# Shaping a minibinder against a bacterial tautomerase family protein

The starting design was a 68-residue minibinder with three helices, and the modelling could not say with confidence how it sat on its target, a bacterial tautomerase family protein. All structures and binding outcomes here were computed, and none came from an assay.

Target sequence: MPDILVEVRGSWLEGKQSEFLDAVHRGVVEALATPADEPLARLIEHAAANYAIPHAAGDRFTRIEIVLFQGRSLEAKRDLYQAIVRNLEVFGVPPGDIKVVLIEIPSENVGFRGGKAACDVDLGYSLKV

Starting design: SLEELIDSIVEAALGLASPELREAVRQETLRRAREEGAENQGPVHRIFRKTAREVRAEDAARRARRGR

In silico complex, binder last:
């Protein structure tokens, strides 16, 4: 964890889907100090008719929802938003067309590693960033 | 080792950055971590993040001066 969901409208990525997800994940690693070798990210390319986006947004509008443990600083979150903006620039996504939503949850609400609550395990990284 | 930890962080987090930016951040992070005696992932990462922000800001400032 973090769990990353990326949503775009249409299919403009044309074979660059995994690179796009990797770019988002690298921003998370940079800002939140999570292990780089445990990515969890998925992409939904919505049919255009099924996804209403802000009228001012272009065809490459990108919504990113991240479920993560609580405890990160506002500074880390600000760095996260900027890292994602920088990393998506090469894909032609305007900075103003990126919306990041963070869903913070307590570690007791995540079960992993054979059914253990995350609050009961050593994560191997600090949440206080 | 501290160098290996920093190398891992830089490779994972700055894979899309230029080699020059990666090396500048790596060197300065190592220097600052040694100065503070930081050896664990949490403190080292905080140093890395602040360093990366500062190095990127300096690079942007240089580009703006050249573009005038």
């Amino acid at each position: 964890m973090p769990d990353i969901l990326v949503e775009v409208r249409g299919s403009w990525l044309e074979g660059k889907q995994s690179e796009f997800l990797d770019a988002v994940h690298r921003g998370v690693v940079e800002a939140l100090a999570t292990p780089a070798d445990e990515p969890l990210a998925r992409l939904i390319e919505h049919a255009a008719a099924n996804y209403a986006i802000p009228h001012a947004a272009g065809d490459r509008f990108t919504r990113i929802e991240i479920v993560l443990f609580q405890g990160r600083s506002l500074e880390a979150k600000r760095d996260l938003y900027q890292a994602i903006v920088r990393n998506l620039e090469v894909f032609g996504v305007p900075p103003g067309d990126i919306k990041v939503v963070l869903i913070e949850i307590p570690s007791e609400n995540v079960g992993f590693r054979g059914g253990k609550a995350a609050c009961d395990v050593d994560l191997g990284y600090s949440l206080k960033v | 080792s501290l160098e290996e930890l920093i190398d891992s962080i830089v490779e994972a987090a700055l894979g899309l950055a230029s080699p020059e930016l990666r090396e500048a951040v790596r060197q300065e992070t190592l220097r600052r971590a040694r100065e503070e005696g930081a050896e664990n992932q949490g403190p080292v990462h905080r140093i890395f993040r602040k360093t990366a922000r500062e190095v990127r800001a300096e690079d942007a400032a240089r580009r703006a001066r050249r573009g005038r």

Each design was made from the best one so far, the incumbent, and compared with it. Mutations always refer to the binder.

## Along helices 1 and 3

According to the prediction, E11D/R49I made the binder worse at holding the target. It shortened an acidic side chain in helix 1 and replaced a positive charge in helix 3 with a branched hydrocarbon. Neither design had a reliable placement, so contacts could not explain the drop.

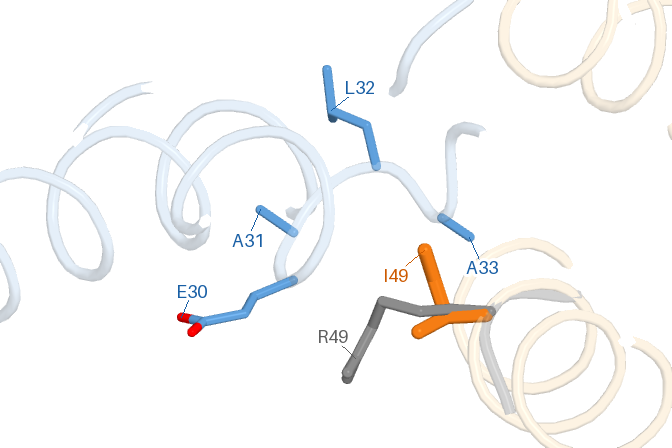
R49I near target E30, A31, L32 and A33, with the old binder laid onto the new pose, the old side chain gray, the new one orange and target residues blue. Throughout, dashed lines are the polar contacts of just the one model drawn; the text follows the consensus of the predictions, so the two can differ.

Relative to the incumbent, A12S/R56K was expected to bind worse. Serine added a hydroxyl, while lysine kept arginine's charge without its flat guanidinium group. The binder's position stayed uncertain, leaving the cause open.

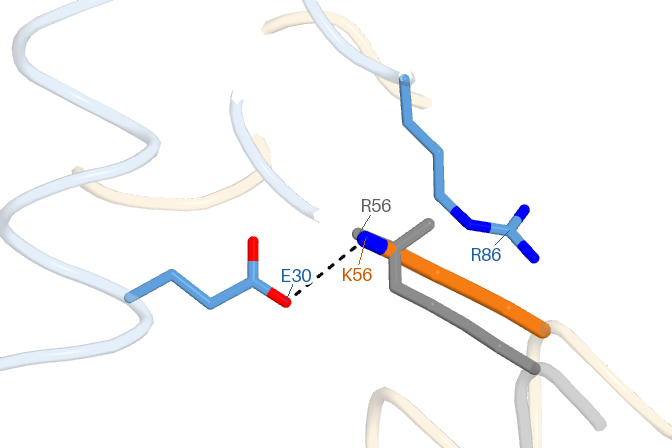
R56K beside target E30 and R86.

For F48D, the predicted interface was weaker. Replacing an aromatic ring with a small acid may have removed useful hydrophobic surface from helix 3, but no dependable contacts were available to confirm this.

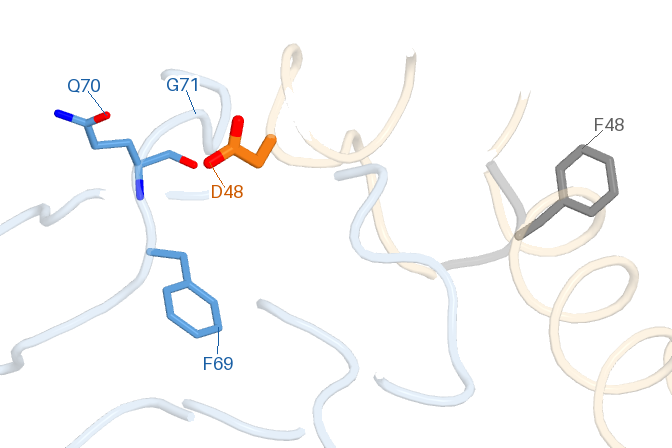
F48D near target F69, Q70 and G71, with the old binder laid onto the new pose.

With R56F in place, the modelled binder appeared to underperform the incumbent. This mutation exchanged a charge for a ring, again without a trustworthy pose to interpret. The starting design remained the incumbent.

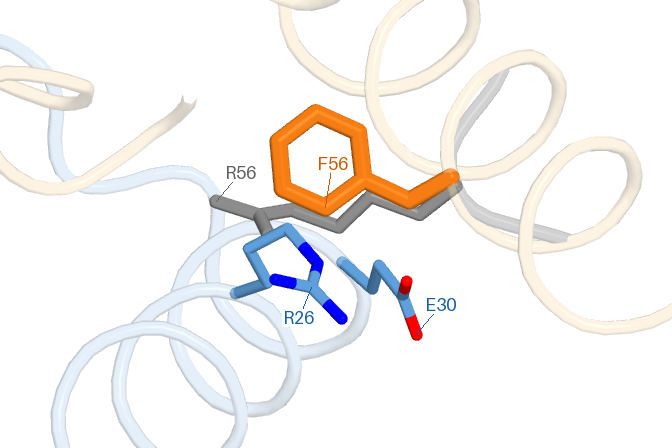
R56F near target R26 and E30, with the old binder laid onto the new pose.

The H45F/R46E design was predicted to bind far more tightly than the incumbent. A defined pose emerged, with binder F45 resting against target V29, A33 and T34, and binder E46 just grazing target A33, S126 and K128. The ring may have suited that largely nonpolar patch, or losing arginine may have eased repulsion near target K128. Neither mutation was tested alone, and both were carried forward.

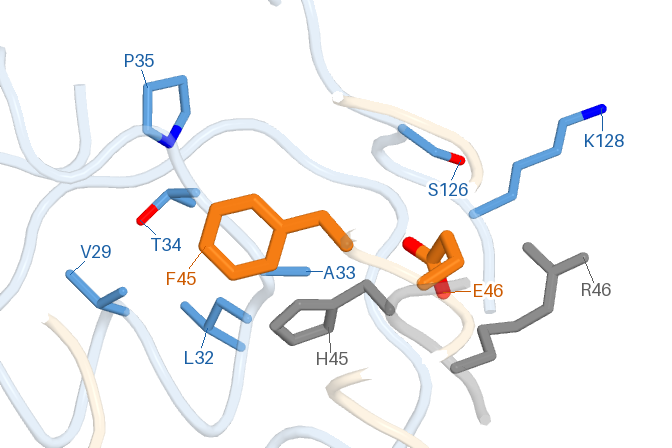
H45F/R46E among target V29, A33, T34, S126 and K128.

A13T/R49E was computed to leave the binder far worse at holding the target. Binder A13 had nestled against target V29 and E30, and binder R49 against target A31, A33 and V129. Afterwards, the pose became uncertain. Threonine could have crowded a close fit, or glutamate could have been repelled by nearby target acids.

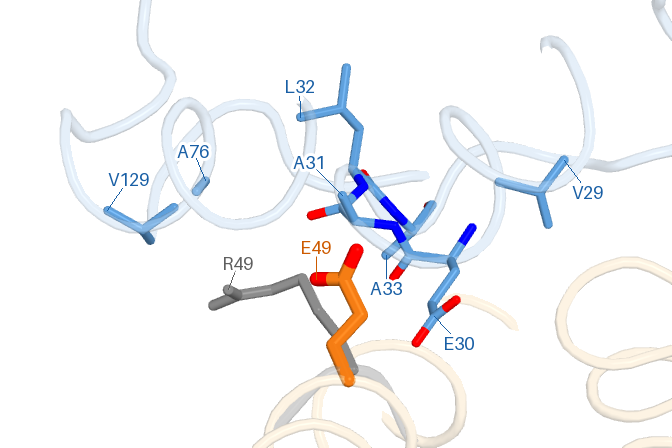
R49E near target A31, A33 and V129, with the variant laid onto the earlier design's pose.

## Position 12 and the start of helix 3

Compared with the incumbent, A12Y was predicted to bind better. Binder A12 had offered only a backbone hydrogen bond to target R26. Tyrosine kept it, hydrogen-bonded to target H25 and lay against target H25, R26, V29 and A36. Elsewhere, binder I9 reached target V29, while binder E11 lost its backbone bond to target R26. A large ring with a polar tip plausibly suited this mixed surface, and A12Y joined the incumbent.

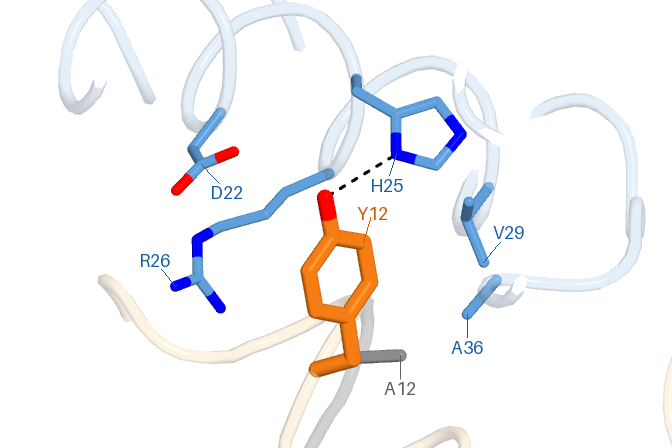
A12Y among target H25, R26, V29 and A36.

For Q41Y, the modelled interface was far weaker. Binder Q41 had only brushed target P35 and G124, whereas tyrosine leaned on P35. Binder F45 gained contact with target V29, but binder I9 lost it, and binder R49 left target L32. In this setting, accommodating the ring may have cost more than it added. The design was set aside.

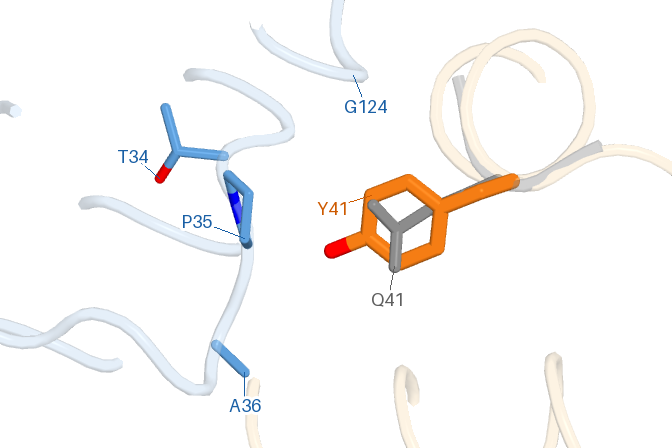
Q41Y beside target T34, P35, A36 and G124.

With Q41Y/F45H in place, the binder was predicted to outbind the incumbent. In place of glutamine's glancing contacts, Y41 now lay on target A33 and T34 and hydrogen-bonded to the T34 backbone. Binder F45 had covered target A33, T34 and P35; the restored histidine settled against target A31, L32 and A33 and hydrogen-bonded to the backbone of target V29 and L32.

Binder R49 moved from target L32 and A33 to E75 and A76. Less favorably, binder E46 approached the like charge of target E75, and binder I9 left target V29. This design differed from the Q41Y design only at position 45, so histidine was the better partner for Y41, perhaps because it could bond to backbone groups that phenylalanine could only cover. The new incumbent carried A12Y, Q41Y and R46E.

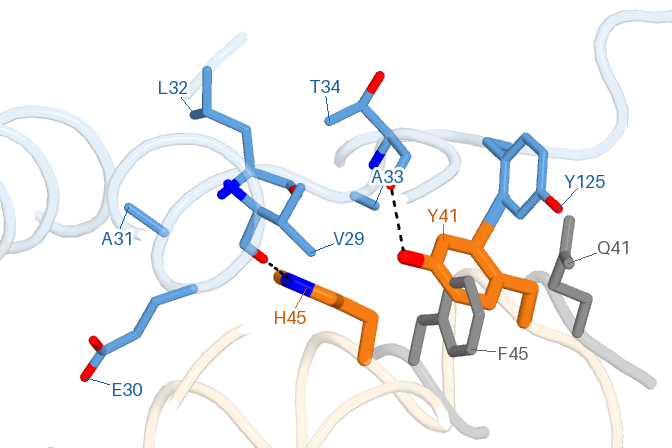
Q41Y/F45H along target V29, A31, L32, A33 and T34.

## The end of helix 1, its loop and the face of helix 3

The Y12Q design was expected to bind far less tightly than the incumbent. Glutamine kept no stable contact where tyrosine had engaged target H25, R26, V29 and A36. The binder shifted, and its H45 lost contact with target A31. Hydrogen-bonding ability alone apparently could not replace the ring.

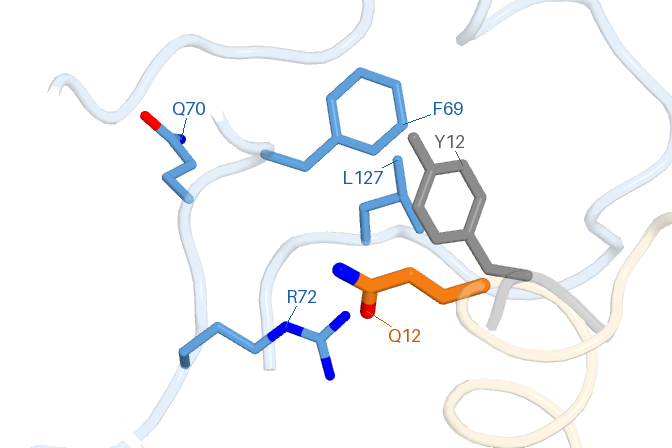
Y12Q near target F69, Q70, R72 and L127, with the old binder laid onto the new pose.

In the prediction, Y12D/A13N greatly weakened the binder's hold. It removed the tyrosine ring and put a larger, polar residue where alanine had met target V29 and E30. The binder could no longer be placed reliably, and either mutation could have been responsible.

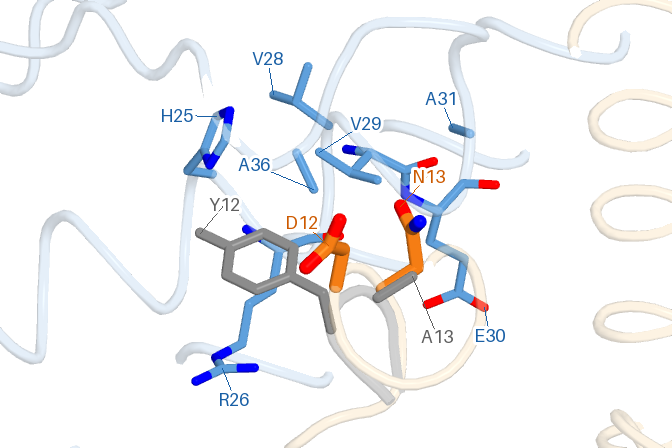
Y12D/A13N near target H25, R26, V29 and E30, with the variant laid onto the earlier design's pose.

Relative to the incumbent, L16F/F48W was predicted to bind far worse. Binder L16, in the loop, had fitted against target A23, R26 and N87, and binder F48 against target E30. With both enlarged, no clear pose remained, suggesting that at least one site lacked room.

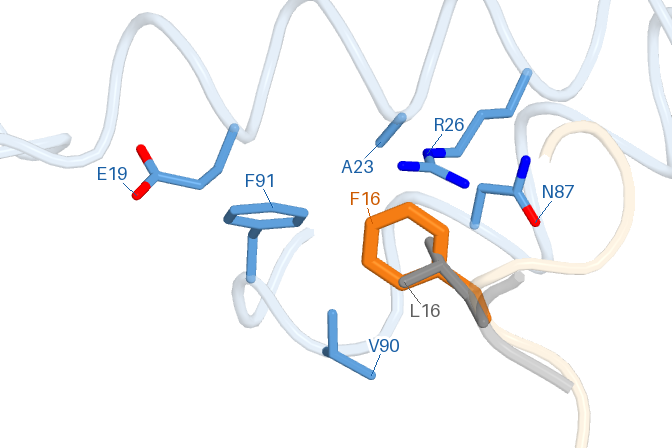
L16F among target A23, R26, N87, V90 and F91.

For G42K, the computed interface was far weaker. Glycine had made no lasting contact, whereas lysine reached target Y125 and S126. Those added contacts did not explain the loss. One possibility was that the start of helix 3 needed glycine's small size or backbone freedom.

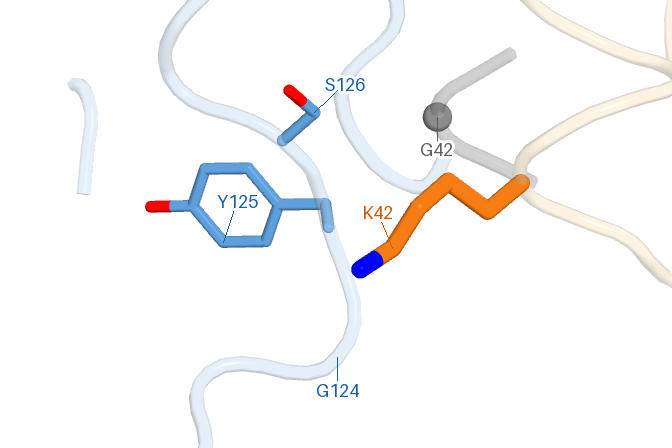
G42K beside target G124, Y125 and S126.

With L16S in place, the binder appeared in the model to fall short of the incumbent. Serine hydrogen-bonded to target R26 but gave up leucine's packing against target A23, R26 and N87. Binder Y12 also lost its backbone bond to target R26. The new polar contact probably could not repay the loss of a well-fitted hydrophobic side chain.

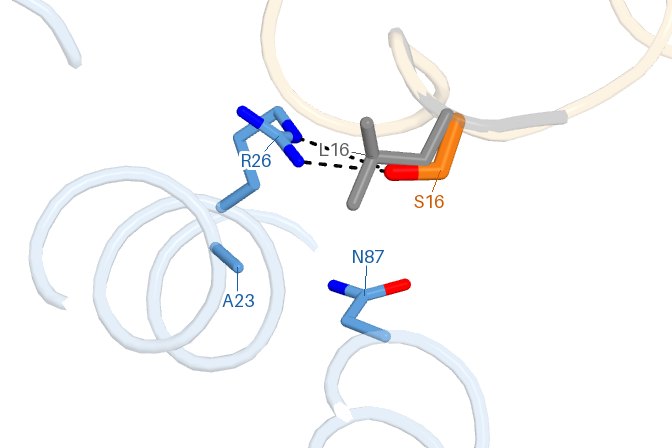
L16S among target A23, R26 and N87.

The G15W/R56I design was predicted to bind much less tightly than the incumbent. Binder G15 had skimmed target R26, while binder R56 had formed a salt bridge with target E30 and lain against target R86 despite their like charges. The variant had no settled placement. Tryptophan may have strained the loop, and isoleucine could not keep the bridge, but their effects were not separated.

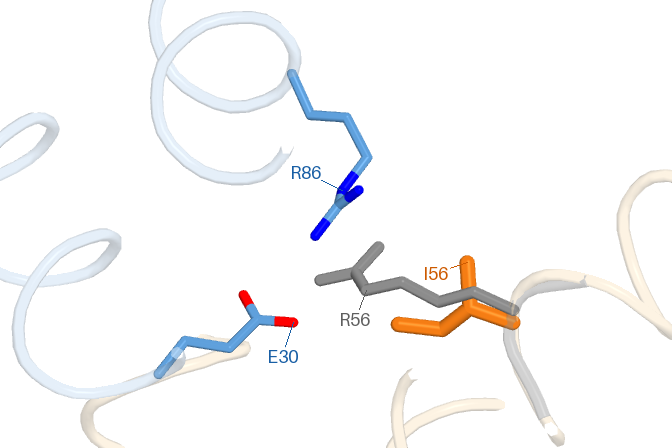
R56I near target E30 and R86, with the variant laid onto the earlier design's pose.

According to the prediction, L14Y/Y41F made the binder far worse at holding the target. Binder position 14 touched target E30 with either side chain. Binder F41 kept target A33 but lost tyrosine's packing and backbone bond at target T34. Binder H45 traded its contact with target A31 and its bond to L32 for interactions with target E30, and binder A13 left target V29. The missing hydroxyl was a plausible cause, though L14Y could also have contributed.

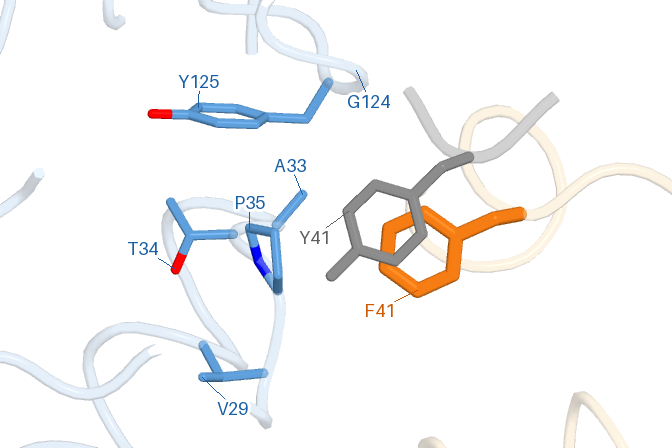
Y41F beside target V29, A33, T34 and P35.

Against the incumbent, R49Y was expected to bind far worse. Arginine had stretched across target A31, E75, A76 and D79, forming salt bridges with E75 and D79. Tyrosine touched target A31, D79 and V129 and hydrogen-bonded to D79. Binder Y41 also slid from target A33 to P35, and binder H45 lost target A31. Although binder E46 no longer sat close to target E75, a neutral ring seemed a poor substitute for a positive charge at this acidic patch.

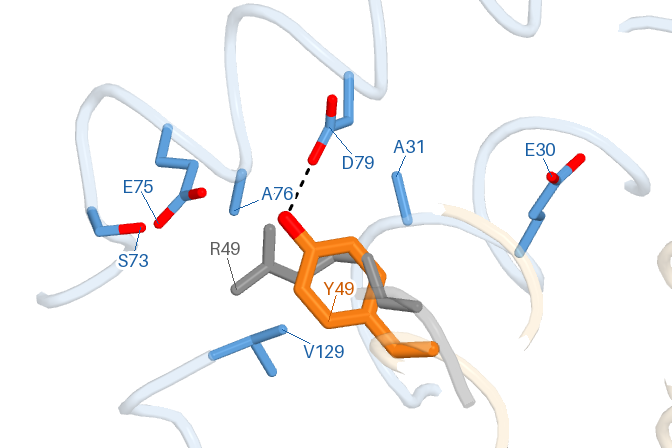
R49Y among target A31, E75, A76, D79 and V129.

## The whole interface

The best design overall was A12Y/Q41Y/R46E. It had a confidently modelled interface and was predicted to bind far better than the start.

Final design: SLEELIDSIVEYALGLASPELREAVRQETLRRAREEGAENYGPVHEIFRKTAREVRAEDAARRARRGR

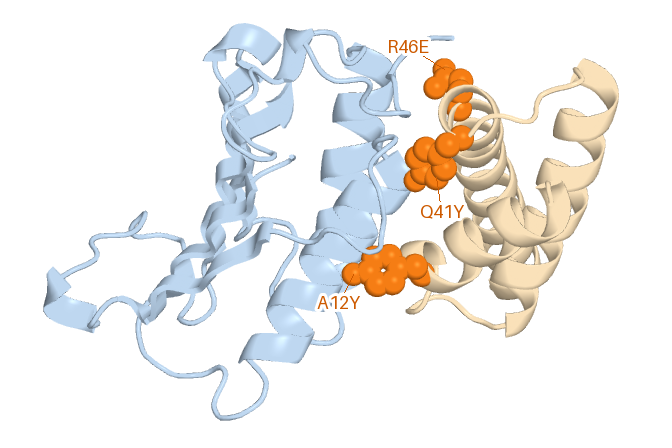
The final complex, with the target pale blue, the binder pale orange and the side chains that differ from the start as orange spheres.

The predictions favored a binder that gripped the target's helix and loop from H25 to A36. On the binder, that meant tyrosine at 12 for broad packing and a hydrogen bond, a snug leucine at 16, and Y41 paired with H45 to engage the target's backbone. Small A13 and hydrophobic L14 and F48 added packing around target E30, though their separate contributions were less certain.

The predictions also favored positive side chains opposite target acids: binder R49 and the untested R53 at target E75 and D79, and binder R56 at target E30. Binder E46 was retained, but its own value was never isolated.

The changes to avoid, by these predictions, were smaller polar residues at binder positions 12 and 16, lysine in place of G42, loss of the charge at 49, and Y41 alongside F45. Added bulk around the binder's loop and replacement of R56 also called for caution, although that evidence came from paired mutations or uncertain poses.